# A Helical Minibinder on an Acyl-CoA Thioesterase

## Two chains and one site

Target, an acyl-CoA thioesterase from *Amycolatopsis* (possibly one domain of it): MEAPALQAPIRPDSSLSRRDRYPLWHDVPTRYGDLDPLGHVNNVAITRLYEEARVLFEQTLRQRHAFRPARGMLVQLNVHYLGETRYPEPVQIGTGIKRLGRASYTLAQAMYQGGRCVGVSDATVAHVPADGPGPLPDDFRSALETALLR

Binder, the 92-residue starting design: GKDEMSSEEYKELAEYILKEAEKEIILELRVKGEVDADKILNKAENKVEEYFEEDDDDDEDRMYELIVIVLKKVFELIKKEAKKNKKKKKGH

Backbone model:
Amino acid sequence: MEAPALQAPIRPDSSLSRRDRYPLWHDVPTRYGDLDPLGHVNNVAITRLYEEARVLFEQTLRQRHAFRPARGMLVQLNVHYLGETRYPEPVQIGTGIKRLGRASYTLAQAMYQGGRCVGVSDATVAHVPADGPGPLPDDFRSALETALLR
Amino acid sequence: GKDEMSSEEYKELAEYILKEAEKEIILELRVKGEVDADKILNKAENKVEEYFEEDDDDDEDRMYELIVIVLKKVFELIKKEAKKNKKKKKGH
Repeated sequence: MEAPALQAPIRPDSSLSRRDRYPLWHDVPTRYGDLDPLGHVNNVAITRLYEEARVLFEQTLRQRHAFRPARGMLVQLNVHYLGETRYPEPVQIGTGIKRLGRASYTLAQAMYQGGRCVGVSDATVAHVPADGPGPLPDDFRSALETALLR
Repeated sequence: GKDEMSSEEYKELAEYILKEAEKEIILELRVKGEVDADKILNKAENKVEEYFEEDDDDDEDRMYELIVIVLKKVFELIKKEAKKNKKKKKGH
């Protein structure tokens, strides 16, 4: 990671690390096979942990709200590494909706381990049903609205 | 139909929307040193939708394809302009 003055212009809102911003939380296990030579969970694996939590987030919404499964296309992913992630402890990942657009939305996520925030992420997803891009269906939008970032 | 846009017209609309987004990105970087990407993304989507709200249902699939393209390009613009801003601060 380069010096702070060279960080990307889309840098995280510092409040995204706050636990109380997130309406839904999921435990995601760490894996021995994901460790780098120094014994920490490698950065590629970190992105997979966030992705797992996004899948679990959608499943939780489907359990609470009636909407048809929809495929999204990941338009942009930003990941910020704030601390080292270790094995074998699971991580806890909070997820909330940071932005709702007409045909896209942005999720924010915070990753915790041992009571510490070890990272934050946001992901912008375009709604792409089987026949190509389309608007967020009303039922899906309503479900997302119940999980807005606080 | 008479309401259908050509591929060239879709490109011109995208370029117009992106030119407006670029102006806002440059201004925010100069004034604040950072960009509110959420605001810019929503504005860009709304501009595409406003253009198609004249009830040209034949073009709806094209509208959403355009929205995806514009979202991707807005992120590219943000990265490009931030890089220029850093070079100006270092480059004298």

Enzymes of this family split acyl-CoA into a free acid and coenzyme A. The site combines a strand surface, including Met73, Val75, Gln76, Lys98, Arg99, Ser104 and Thr124, with loops around Pro9, Arg102 and Pro133.

The binder approaches with two helices. On helix 2, Asp38 forms a salt bridge with target Lys98, Leu41 and Asn42 meet Arg99, Glu45 bonds around Arg102 and Ser104, and Glu49 pairs with Arg102. On helix 3, Tyr64, Glu65 and Val68 lie against Pro133, Phe75 covers Val75, Gln76 and Thr124, and Ala82 sits near Pro9.

No laboratory measurement stands behind what follows: the structures are computed, and each effect is called from a structure prediction model's own score for the interface. Whether any of these designs really binds is unknown. Each variant is compared with the parent, the best design so far.

## The rim of the interface

The first variant is G33S + K83A. Binder Gly33, in the loop before helix 2, only grazes target Arg11, and Lys83, late in helix 3, has no steady target contact. By the model's reckoning, the G33S + K83A variant is a stronger binder than the parent, and it becomes the new parent. Neither Ser33 nor Ala83 gains a steady contact; the one addition is binder Lys72 resting on target Val75. The contacts do not explain the gain, nor can it be divided between the two mutations.

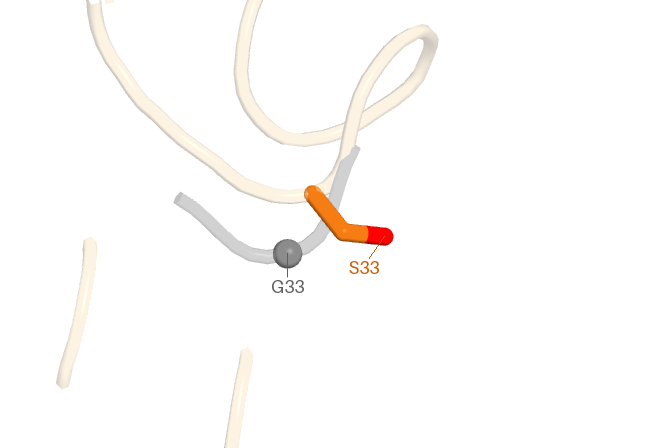
G33S in close-up, with the old side chain gray and the new one orange; no target residue, which would be blue, is close enough to be drawn. These views use one predicted model apiece and draw its polar contacts as dashes; the text goes by what most predictions agree on, which may be fewer bonds.

Next comes N46E + D61K. Asn46 on helix 2 and Asp61 at the start of helix 3 both lack steady target contacts. Predicted affinity for the N46E + D61K variant goes up, and both mutations are carried forward. The Lys61 side chain now hydrogen-bonds to the backbone of target Asp131, while Glu46 still touches nothing. Val68 loses Met73 and Lys72 loses Val75. A positive side chain probably suits the surroundings of acidic Asp131 better than a negative one, though the paired test does not isolate D61K.

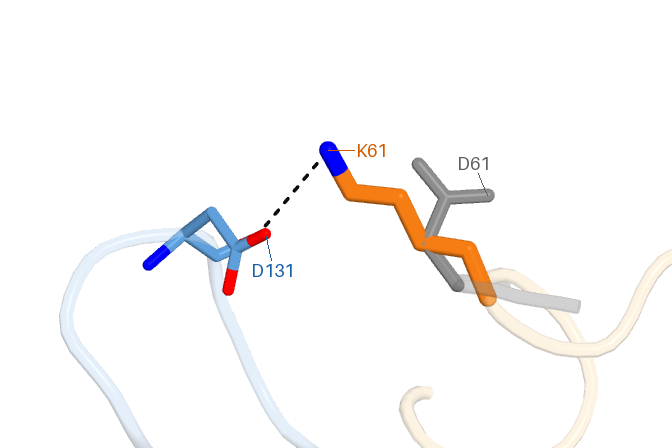
D61K in close-up, with target Asp131.

## Helix 3 at Pro133, helix 2 at the Arg102 loop

E65K changes a helix 3 residue whose side chain lies against target Pro133. With E65K in place, the target is predicted to be engaged far worse than by the parent, which is kept. Lys65 makes only slight contact with Pro133, the whole pose shifts, and Glu45 loses its packing against Arg102. The likely reason is that lysine, with its opposite charge, does not replace glutamate's contact at the proline.

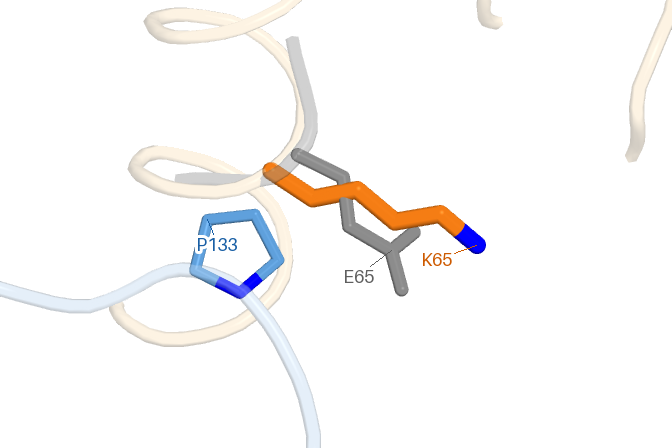
E65K in close-up, with target Pro133.

E45D shortens a central helix 2 side chain. Glu45 packs against target Gly101 and Arg102, and hydrogen-bonds to the Arg102 backbone and to Ser104. The E45D variant has been scored against the parent, and its predicted binding is judged much worse, so Glu45 stays. The model cannot place Asp45 with confidence. Aspartate keeps the negative charge but is one carbon shorter, which suggests that reach matters here as well as charge.

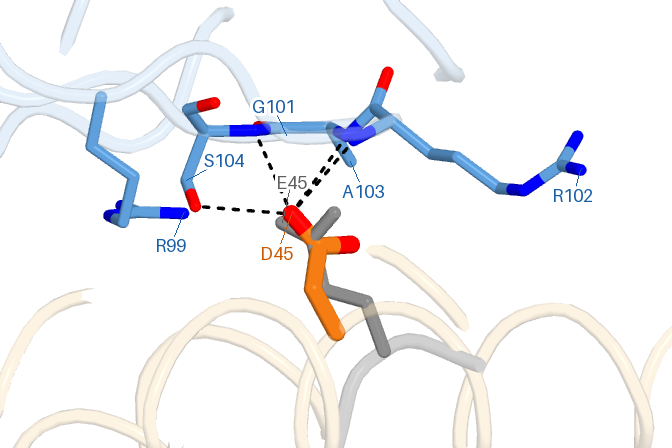
E45D in close-up, with target Arg99, Gly101, Arg102, Ala103 and Ser104.

A37T lies near the start of helix 2, beside Asp38. Ala37 has no steady contact with the target. Within the binder, the A37T change increases its predicted affinity for the target by a large margin, and Thr37 joins the parent. Yet Thr37 makes no steady target contact either, so the contacts leave this gain unexplained.

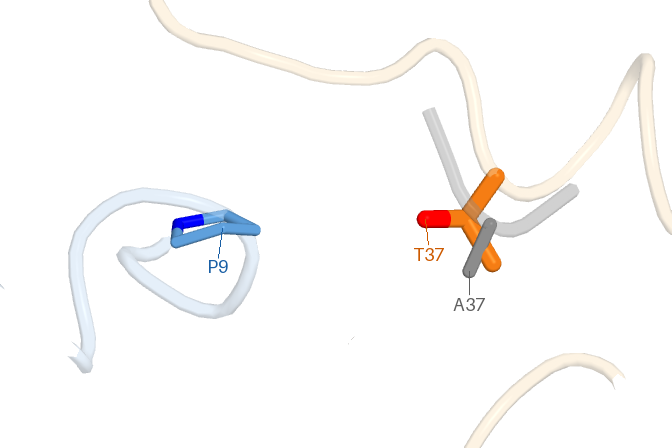
A37T in close-up, with target Pro9.

## The strand surface

F75N replaces an aromatic ring on helix 3 that covers target Val75, Gln76 and Thr124. If we introduce F75N, what we expect to see is looser binding, and the parent keeps Phe75. Asn75 holds on to Gln76 alone. The pose shifts, and Lys79 picks up a hydrogen bond to target Asn78. That new bond seems not to repay the lost cover: asparagine is smaller and polar, and cannot replace the ring's broad nonpolar surface.

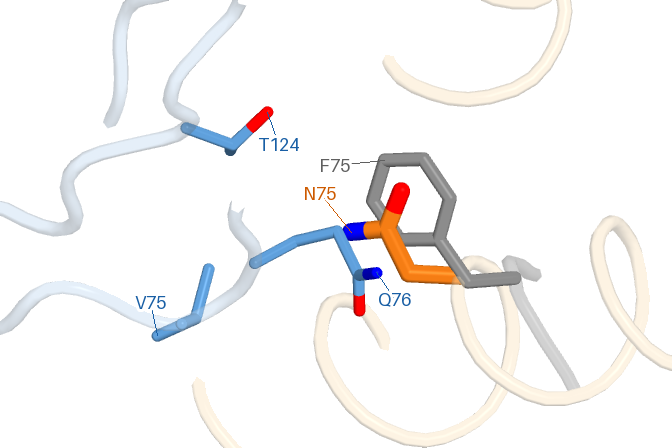
F75N in close-up, with target Val75, Gln76 and Thr124.

N42D + K72M pairs a change on each helix. Asn42 hydrogen-bonds to target Arg99 and packs against it; Lys72 makes slight contact with Met73 and Val75. By the model's reckoning, the N42D + K72M variant is a much weaker binder than the parent, which remains in use. Asp42 forms a salt bridge with Arg99, Met72 rests on Val75, and Tyr64 gains Arg102, while Glu45 loses its packing there. The added charge pairing apparently fails to compensate for what is disturbed, but this pair alone cannot say which mutation is responsible.

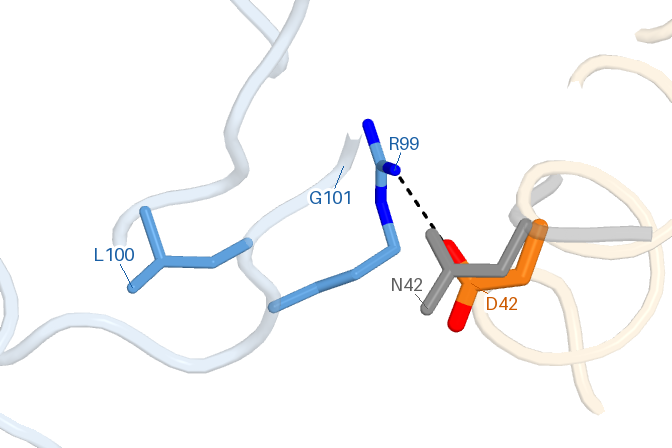
N42D in close-up, with target Arg99, Leu100 and Gly101.

V68F + A83Y enlarges two helix 3 side chains. Val68 packs against target Met73 and Pro133; Ala83, introduced earlier, has no steady contact. Predicted affinity for the V68F + A83Y variant goes down sharply, and neither mutation is kept. Phe68 reaches Met73, Ala126, Val128 and Pro133, but Tyr83 finds no partner. The pose shifts, bringing binder Glu34 near target Asp13, two like charges. Added bulk may be what displaces the helix, though its source could be either position.

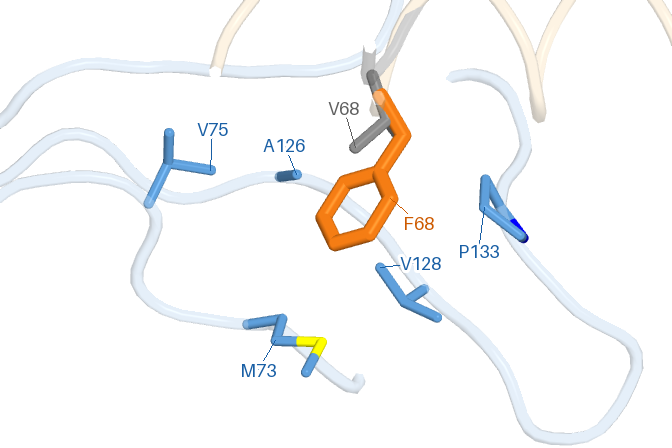
V68F in close-up, with target Met73, Val75, Ala126, Val128 and Pro133.

## The Pro133 to Pro135 loop and the Pro9 loop

Y64W + I67V alters neighboring turns of helix 3. Tyr64 lies against target Ala103, Pro133, Gly134 and Pro135, while Ile67 only brushes Ala103. With Y64W + I67V in place, the target is predicted to be engaged far worse than by the parent, which is retained. Trp64 keeps all of tyrosine's contacts and adds Arg102, Val67 still only brushes Ala103, and Lys86 gains Pro9. Glu45, however, loses its packing against Arg102. The larger tryptophan may crowd that spot, but the variant does not separate its effect from that of I67V.

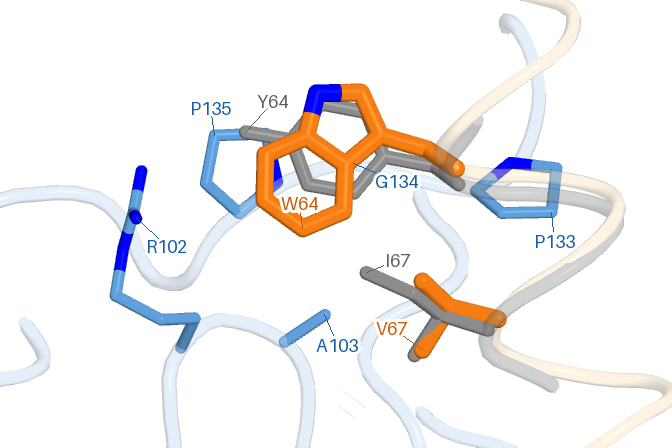
Y64W and I67V in close-up, with target Arg102, Ala103, Pro133, Gly134 and Pro135.

A82Q places a longer, polar side chain near the end of helix 3, where Ala82 makes slight contact with target Pro9. The A82Q variant has been scored against the parent, and its predicted binding is judged much worse; Ala82 stays. Gln82 packs against Ile10 and hydrogen-bonds to its backbone, and Asn85 hydrogen-bonds to the backbones of Gln7 and Ala8. Despite these additions the pose shifts, perhaps because glutamine needs more room than alanine.

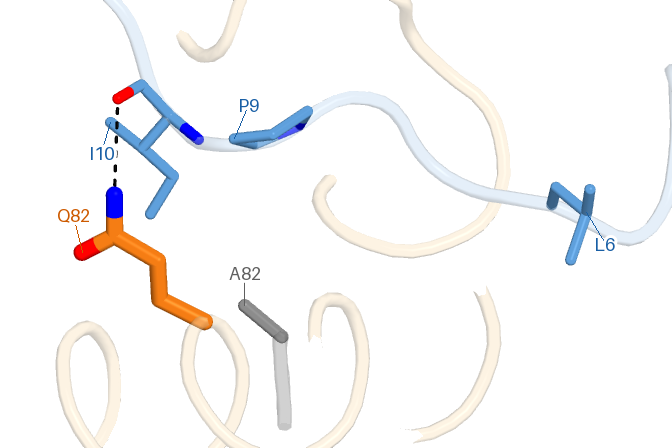
A82Q in close-up, with target Leu6, Pro9 and Ile10.

## Around Arg99, with both loops revisited

L41I + L71F swaps nonpolar residues for other nonpolar residues. Leu41 on helix 2 packs against target Arg99; Leu71 on helix 3 lightly meets Val75, Ser104 and Ala126. Within the binder, the L41I + L71F change greatly decreases its predicted affinity for the target, and the parent is unchanged. Neither new side chain is placed confidently. Since greasiness is preserved, side-chain shape is the likelier issue, at one position or both.

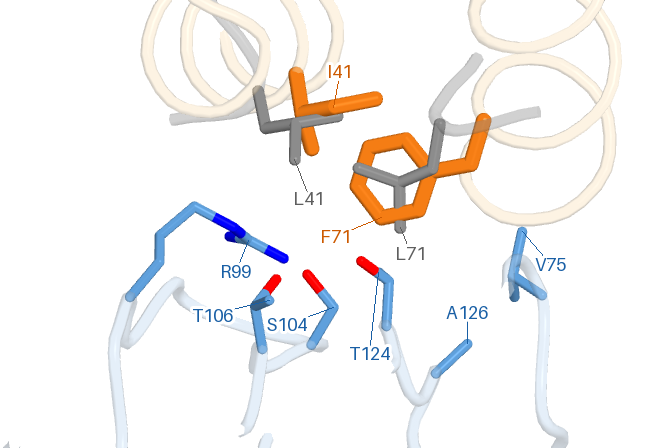
L41I and L71F in close-up, with target Val75, Arg99, Ser104, Thr106, Thr124 and Ala126.

E65A + A82Q trims Glu65, which lies against target Pro133, and enlarges Ala82, which lightly meets Pro9. If we introduce E65A + A82Q, what we expect to see is much looser binding, so the parent stands. Ala65 has little contact with Pro133, Gln82 packs against Ile10, and the pose shifts. A82Q alone already gives a large predicted loss, so the share due to E65A remains open.

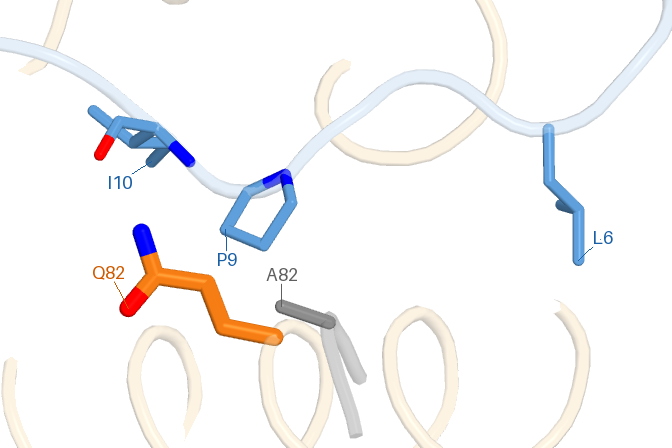
A82Q in close-up, here made together with E65A, with target Leu6, Pro9 and Ile10.

L41N + N42D changes adjacent helix 2 residues, both of which pack against target Arg99; Asn42 also hydrogen-bonds to it. By the model's reckoning, the L41N + N42D variant is a much weaker binder than the parent, which keeps both residues. Asn41 makes only slight contact with Arg99, Thr106 and Thr124. Asp42 has its salt bridge with Arg99 but no longer packs there. Tyr64 gains Arg102 as Glu45 loses it. Polar asparagine is a poor stand-in for leucine's nonpolar bulk, though N42D may account for some or all of the loss.

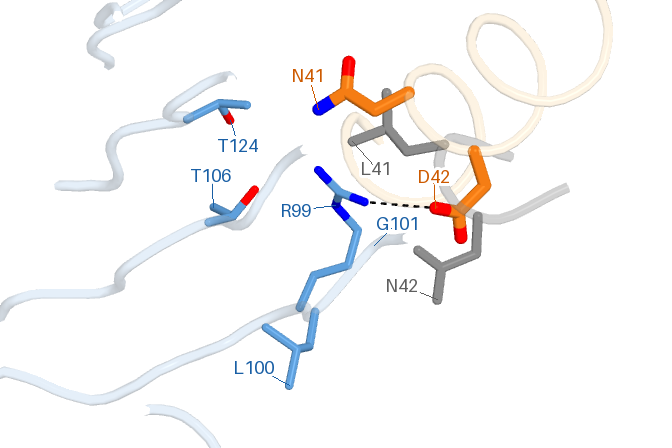
L41N and N42D in close-up, with target Arg99, Leu100, Gly101, Thr106 and Thr124.

N42D on its own tests the hydrogen bond and packing of Asn42 at target Arg99. Predicted affinity for the N42D variant goes down by a large margin, and Asn42 is retained. Asp42 still packs against Arg99 and gains a salt bridge, but Glu45 again loses its packing against Arg102. This single change shows that N42D is enough to cause a large predicted loss. A second acid near Glu45 may disturb how the two share the basic surface.

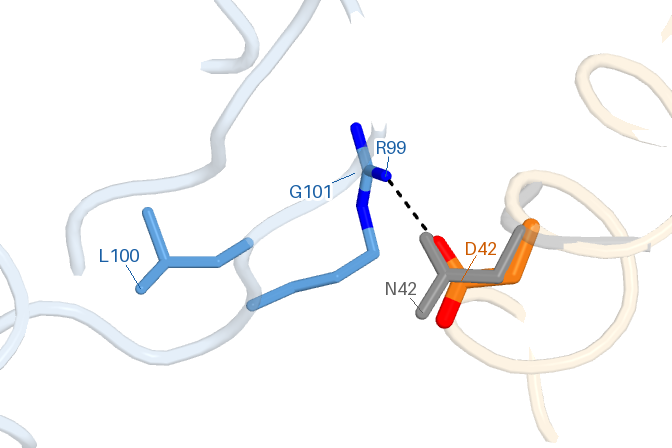
N42D in close-up, made alone, with target Arg99, Leu100 and Gly101.

L41P + K61R touches both helices. Leu41 packs against target Arg99, and the Lys61 side chain hydrogen-bonds to the Asp131 backbone. With L41P + K61R in place, the target is predicted to be engaged far worse than by the parent, which therefore stands. Neither new residue is placed confidently. Proline generally disrupts a helix, making L41P a plausible cause, but K61R is not tested separately.

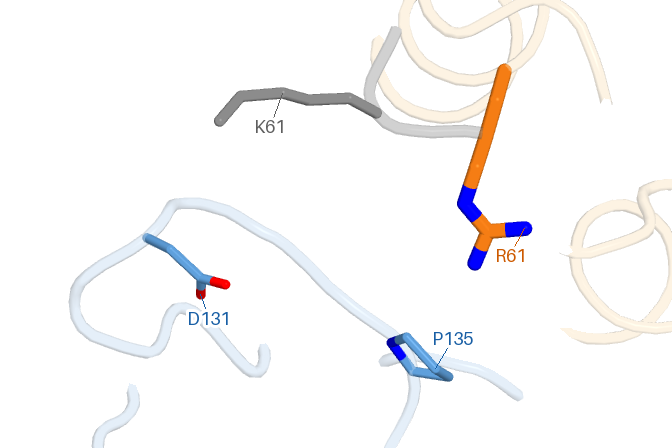
K61R in close-up, laid onto the pose of the earlier design, with target Asp131 and Pro135.

## The final design

The best design overall is the parent that emerges from A37T. It carries G33S, A37T, N46E, D61K and K83A, and its predicted binding is far better than that of the starting design.

Final sequence: GKDEMSSEEYKELAEYILKEAEKEIILELRVKSEVDTDKILNKAEEKVEEYFEEDDDDDEKRMYELIVIVLKKVFELIKKEAAKNKKKKKGH

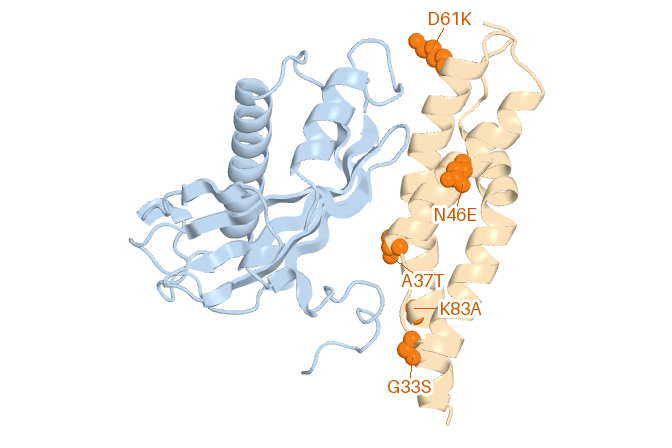
The whole final complex, with the target pale blue, the binder pale orange, and the side chains that differ from the start shown as orange spheres.

## What this target wants from a binder

The predictions favor acidic side chains of the right length against the basic patch. Glu45 is the clearest case, since even aspartate fails there. Asp38 and Glu49 form salt bridges with Lys98 and Arg102, but are never varied. More acid is not automatically better: at position 42, neutral asparagine is preferred to aspartate opposite Arg99.

Beside Arg99, position 41 appears to want leucine, although every replacement there is tested with a second mutation. Phe75 supplies the broad aromatic cover wanted over Val75, Gln76 and Thr124. Near Pro133, Glu65 is favored over lysine; Tyr64 and Val68 look well sized, but their larger replacements also come in pairs. Lysine at 61 is a reasonable choice beside Asp131, with the same caution.

Small is favored at position 82, near Pro9. Threonine at 37 helps for reasons the contacts do not reveal. Above all, the predictions advise against counting contacts: several variants gain new ones and still score far worse, often as the pose shifts or Glu45 loses its packing on Arg102.